The target is Gp57A, a chaperone for tail fiber formation.

Target sequence: MTEQTQNQTQQLQNDVLILKARVFDLNEIIQGKEQELTNHRQLVGQICQLLEIDGSQGVSADALIGAIKALLPEADEAKADDEAIDRSKA

Starting minibinder: GEEKLIKRTFKYRQEAFARRFREKMEKITKAAKKAIAFIKFLKKRKKGNNKDDKKYTKETRKLAENLIKQLMKNMKEEEEDLKEFKEFKKEI

The two are predicted to dock like this:
Amino acid sequence: MTEQTQNQTQQLQNDVLILKARVFDLNEIIQGKEQELTNHRQLVGQICQLLEIDGSQGVSADALIGAIKALLPEADEAKADDEAIDRSKA
Amino acid sequence: GEEKLIKRTFKYRQEAFARRFREKMEKITKAAKKAIAFIKFLKKRKKGNNKDDKKYTKETRKLAENLIKQLMKNMKEEEEDLKEFKEFKKEI
């Protein structure tokens, strides 16, 4: 009888330790995800620099894609501009 | 005794968890660096050759666009995950 109560108390003590470890794991997850996001924002910043656009306030995917398309507007119009290239080759 | 074993078990789980985060971060980082490389290539071609390379250059631009879409989607998902973890932590 007393031994079973002592076992239940020990199980509860073990449960508390497990819950504390889960909180520690959550803190590690949060710190890891924050670092991951910081690294990726730096890479997006490099992309913004290459595309010569302002990314200091954040940037959308559409803005980045638009800037990439603007790098080669002739490539989008190449279907219509193949003739123009021969025309203006002079 | 038991406390020491429980603490060692938690340490092993932490190490596996950190490895999973590192692996995911490496995947996203590789995609971003590849997009950077394609954009650098596109900038170089903008200055230069307009011949038969137009098809290849257009394909490379499309690849860069797709990598950017995937990068920004992944970052949005990670921001949402972070918000959920922070909110769950507050509940505890």
């Amino acid at each position: 009888m007393t031994e079973q109560t002592q076992n239940q108390t020990q199980q509860l003590q073990n449960d508390v330790l497990i819950l504390k470890a889960r909180v520690f794991d959550l803190n590690e997850i949060i710190q890891g995800k924050e670092q991951e996001l910081t690294n990726h924002r730096q890479l997006v910043g490099q992309i913004c620099q290459l595309l010569e656009i302002d990314g200091s306030q954040g940037v959308s995917a559409d803005a980045l894609i638009g800037a990439i398309k603007a790098l080669l507007p002739e490539a989008d119009e190449a279907k219509a501009d193949d003739e123009a290239i021969d025309r203006s080759k002079a | 005794g038991e406390e020491k074993l429980i603490k060692r078990t938690f340490k092993y789980r932490q190490e596996a968890f950190a490895r999973r985060f590192r692996e995911k971060m490496e995947k996203i980082t590789k995609a971003a660096k590849k997009a950077i490389a394609f954009i650098k290539f596109l900038k170089k071609r903008k200055k230069g050759n307009n011949k038969d390379d137009k098809k290849y250059t257009k394909e490379t631009r499309k690849l860069a666009e797709n990598l950017i879409k995937q990068l920004m989607k992944n970052m949005k998902e990670e921001e949402e995950d972070l918000k959920e973890f922070k909110e769950f932590k507050k509940e505890i």

All structures and changes in binding described here are computed predictions, and none has been checked by experiment.

The first step applies E2S and R61N to the starting design, the initial template. Binder E2 has no stable contact, whereas R61 rests on target I68, K69 and L72, hydrogen-bonds to the backbone there and forms a salt bridge with target D76. Predicted binding is reduced. N61 reaches only target L72, and its short, neutral side chain probably cannot sustain the arginine's network.

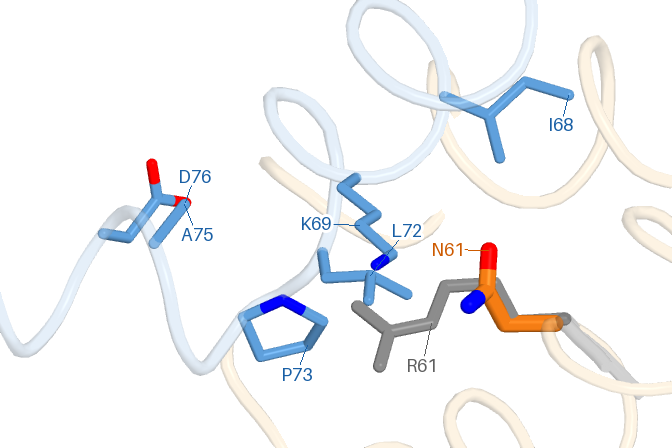
R61N beside target I68, K69, L72 and D76, with the old side chain gray, the new one orange and target residues blue. Only one of the repeated predictions is pictured each time, with dashes for its possible hydrogen bonds; the text goes by what most predictions agree on, which may be fewer bonds.

Next come K46Y, at a loop residue touching target L71, and E79G, at a helix 3 residue that contacts target L37 and pairs with target R41. The variant scores far below the template and cannot be placed reliably. Glycine removes the salt bridge and may weaken the helix, though either replacement could be responsible.

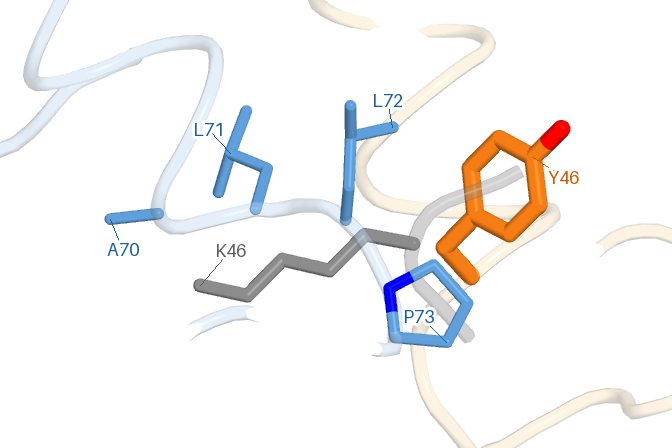
K46Y near target L71 and L72.

Q14I alters a residue grazing target D25, while I68F alters one nestled among target I47, L64, I65 and I68. The pair is predicted to be harmful. Binder I14 meets target L26, but F68 loses target I47, suggesting that the ring fits this hydrophobic patch poorly.

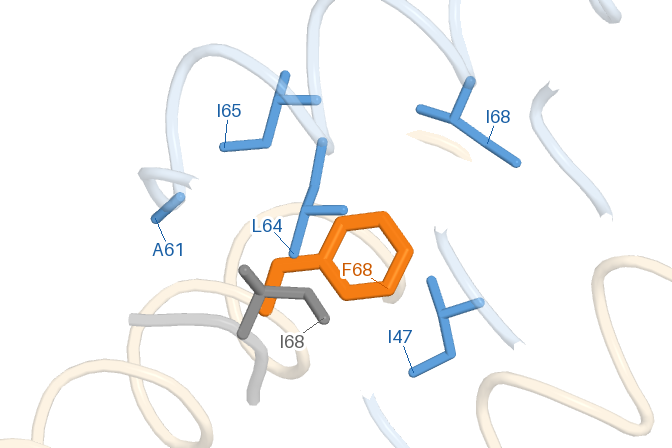
I68F among target I47, L64, I65 and I68.

K46E reverses the charge of the loop lysine beside target L71. Predicted binding is essentially unchanged, and the template is retained. Binder E46 has no lasting contact and the pose shifts, so the lysine's contact appears dispensable.

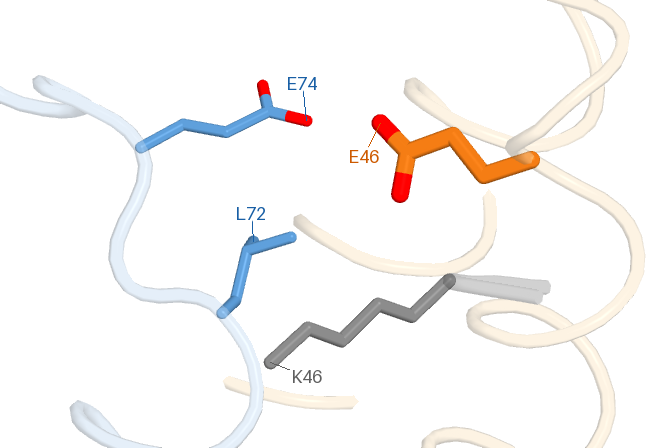
K46E near target L72 and E74, with the old binder superposed on the new pose.

The next step combines K24M, at a position without a steady partner, and E65K, where glutamate lies against target I65, I68 and K69. Predicted binding is sharply reduced, with no dependable pose. Repulsion between binder K65 and target K69 is one possible cause.

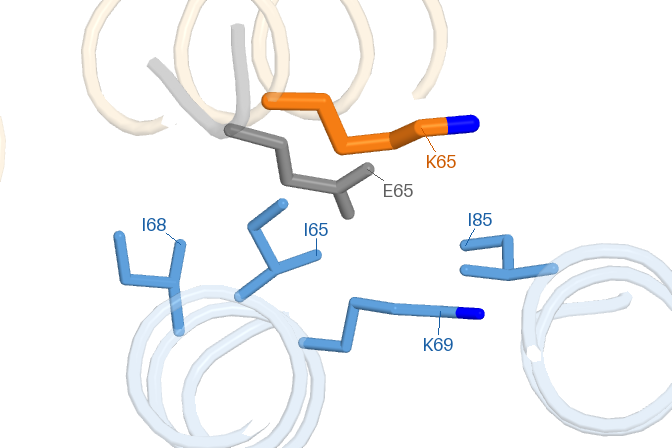
E65K beside target I65, I68 and K69.

F17V and M72G replace a phenylalanine that brushes target I29 and a methionine seated on target V59, A61 and L64. Together they are predicted to be very harmful. The binding mode is uncertain, but glycine plausibly leaves a hydrophobic patch uncovered and loosens helix 3.

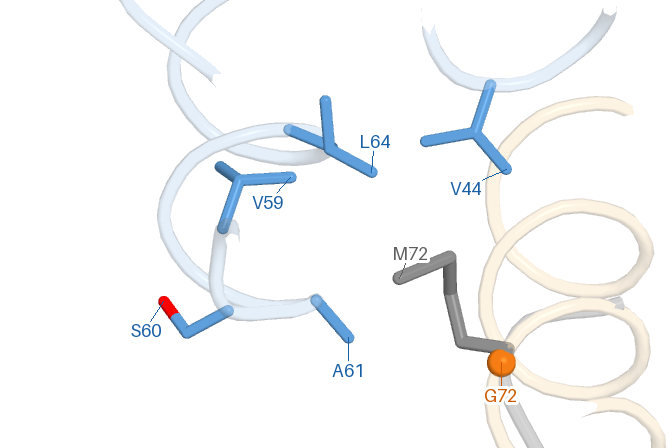
M72G beside target V59, A61 and L64.

F10S changes a helix 1 residue lacking stable contacts, and K58R changes a lysine that touches target A75 near the like-charged target K79. This design scores above the template and replaces it. Binder R58 forms a salt bridge with target D81, S10 skims target F24 and D25, and binder I6 and R13 gain contacts. The new charge pair or a closer approach of helix 1 may explain the gain.

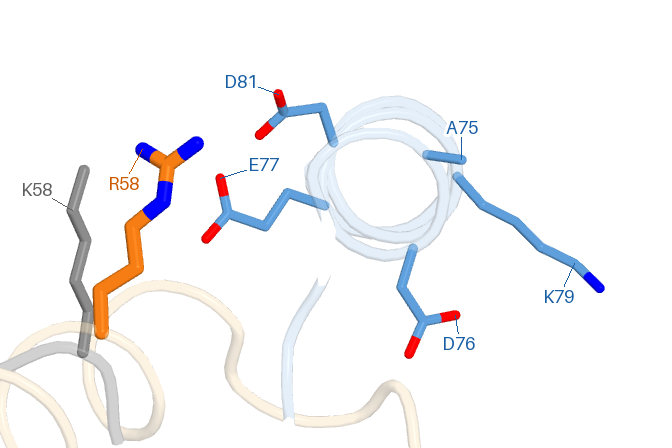
K58R near target A75, K79 and D81.

S10Y enlarges that lightly engaged serine, and F88M replaces a ring resting on target L26. Predicted binding is reduced. Binder M88 keeps its partner and Y10 contacts target A21 and D25, but binder I6 and R13 lose their packing on those residues. Tyrosine may be displacing its neighbors, although its effect is not isolated.

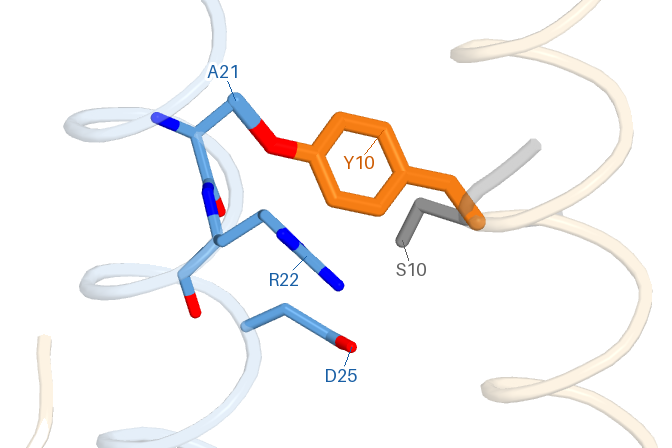
S10Y beside target A21, R22 and D25, with the old binder superposed.

I68V shortens a binder side chain that now touches target I47 and L64. This single replacement scores below the template. Valine contacts target L64 and I68 but, like phenylalanine earlier, misses target I47, which suggests that isoleucine's reach and shape matter here.

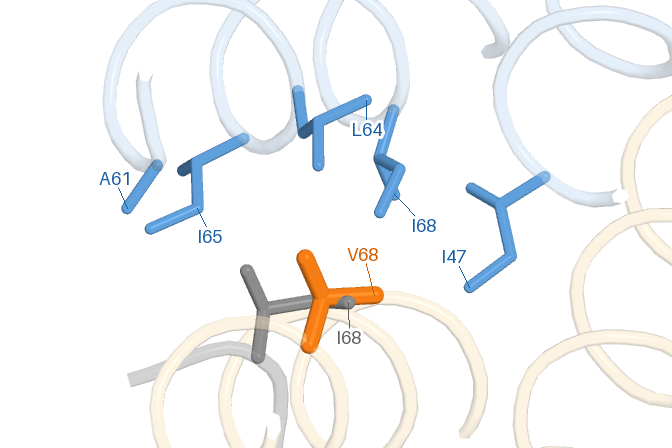
I68V among target I47, L64 and I68.

In helix 2, I36M replaces a residue lying on target I47 and L50. Predicted binding is improved, and the variant becomes the template. Methionine keeps both partners and adds target Q46, while binder K43 gains a salt bridge with target E52. The longer, flexible side chain probably follows the target helix more closely.

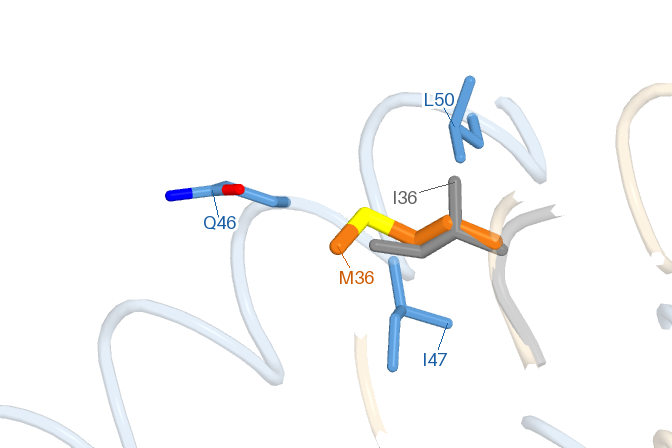
I36M against target Q46, I47 and L50.

A64G removes a methyl group touching target I68, and L71I changes a residue with a backbone hydrogen bond to target H40. The design scores far below the template and yields no trustworthy complex. Both new residues favor helices less than the old ones, which may destabilize helix 3.

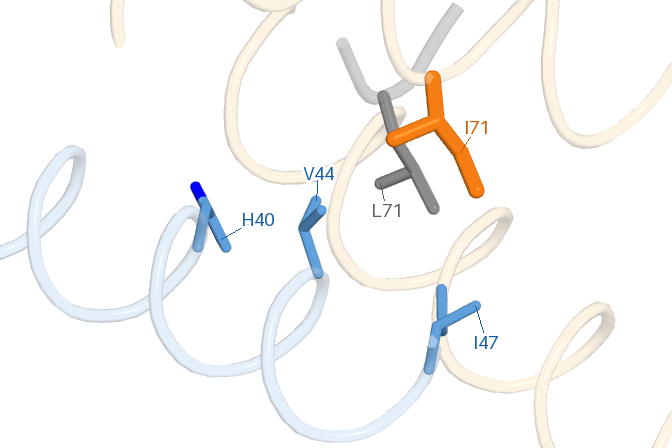
L71I near target H40, V44 and I47.

T57L is then paired with E78I. Binder T57 touches target L72, while E78 hydrogen-bonds to target H40 but sits close to the negative target E36. The step is predicted to be helpful, and both replacements enter the template. L57 still meets target L72, and I78 lies along target K33, E36 and L37. Exchanging charge repulsion for nonpolar packing is a likely reason, though L57 may contribute.

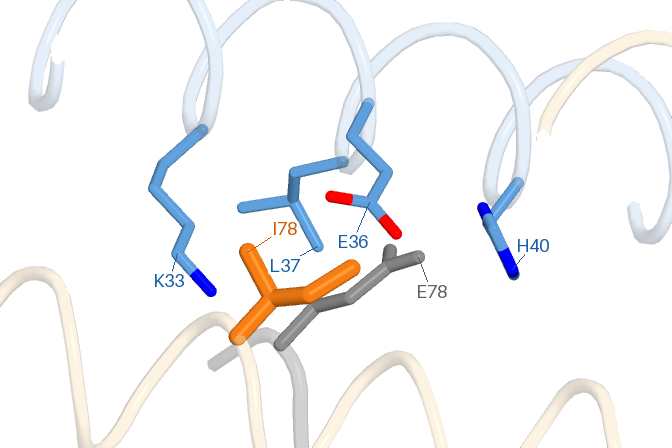
E78I beside target K33, E36, L37 and H40.

K40L changes a lysine on target L50, and L82Y a leucine against target I30, K33 and E34. Predicted binding is greatly reduced. Both positions keep their partners, and Y82 even adds target L37 and a hydrogen bond to target E34, so local contacts do not explain the result. Binder R13, K24 and R45 lose salt bridges, perhaps reflecting a wider disturbance.

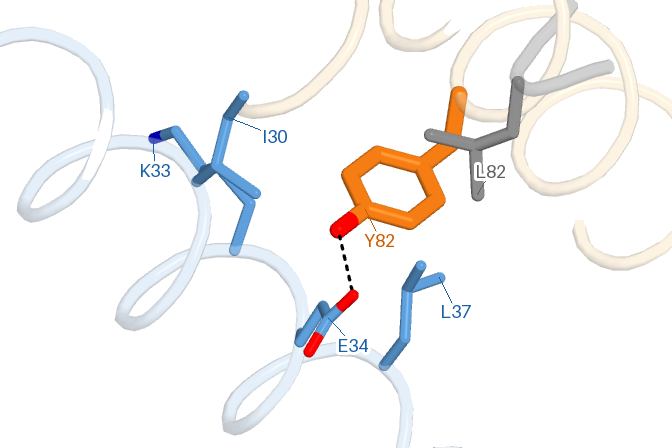
L82Y among target I30, K33, E34 and L37, with the old binder superposed.

D81Q neutralizes a binder aspartate that forms a salt bridge with target K33. It is predicted to be harmless but is not adopted. Glutamine hydrogen-bonds to the same lysine, which may compensate for the lost charge.

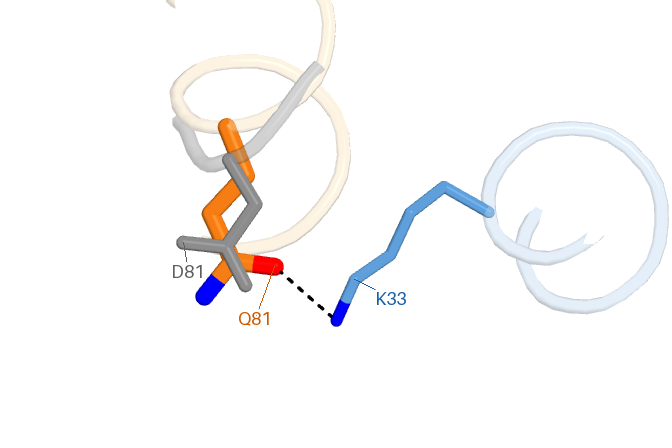
D81Q beside target K33.

K4R and K7I replace helix 1 lysines that have no persistent target contact. The variant scores about level with the template, which stays. Neither new residue engages the target, probably explaining the lack of effect.

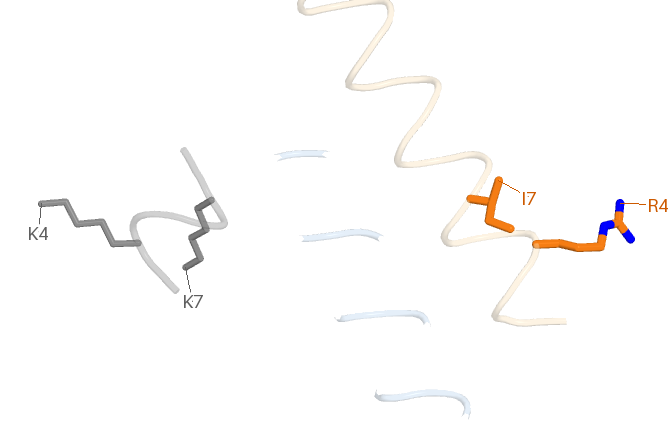
K4R and K7I, with the old binder superposed and no target residue near enough to draw.

K40E reverses the charge next to target L50, and M72F replaces a methionine now touching target V59, S60 and A61. Predicted binding is roughly unchanged, and the template is kept. Binder E40 still touches target L50, while F72 adds target V44 and L64. The site seems to accept a ring, although opposing effects of the two replacements could cancel.

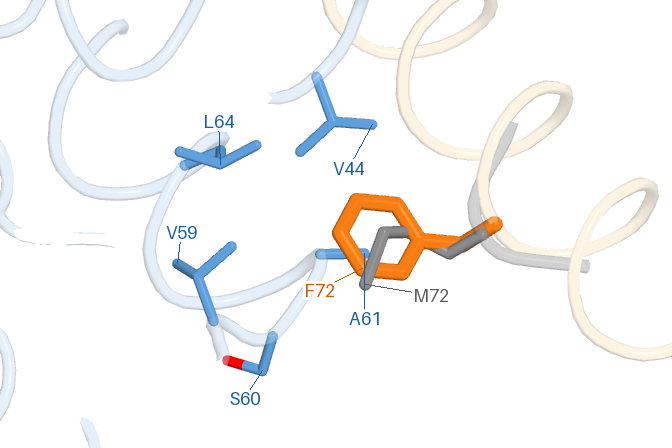
M72F among target V44, V59, S60, A61 and L64.

The best design carries F10S, I36M, T57L, K58R and E78I. It scores far above the starting design, and its interface is modelled with confidence.

Final sequence: GEEKLIKRTSKYRQEAFARRFREKMEKITKAAKKAMAFIKFLKKRKKGNNKDDKKYLRETRKLAENLIKQLMKNMKEIEEDLKEFKEFKKEI

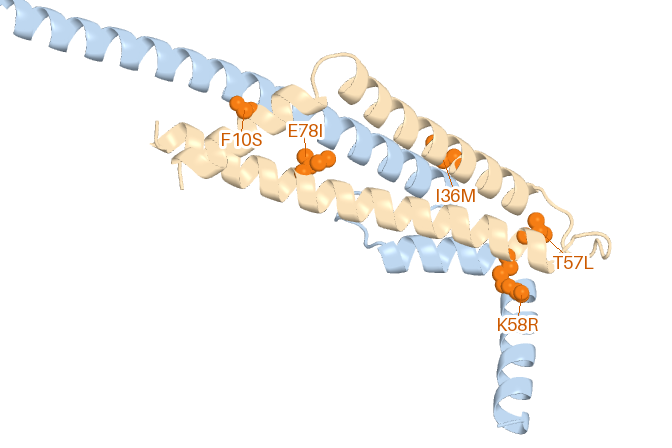
The final complex, with the target pale blue, the binder pale orange and side chains that differ from the start as orange spheres.

The predictions favor a binder that lays a long nonpolar face along the target's helices. Around target I47, they prefer methionine to isoleucine at binder position 36, and isoleucine to valine at 68. Binder position 72 appears to need a large hydrophobic side chain, while L82 and F85 extend the packing to target I30. Nonpolar residues at binder 57 and 78 are favored as a pair, as are serine at 10 and arginine at 58. Complementary charges flank this face, with binder R61, K43 and E79 meeting target D76, E52 and R41, respectively. Binder positions 4, 7 and 81 tolerate the replacements tried.

The features to avoid are less certain, because they come from paired replacements. Predicted binding falls in designs with glycine in helix 3, an aromatic ring at binder 68 or 82, tyrosine at 10, a short neutral residue at 61, or lysine at 65 facing target K69. Added contacts at one position do not ensure better predicted binding, particularly when others are lost along the interface.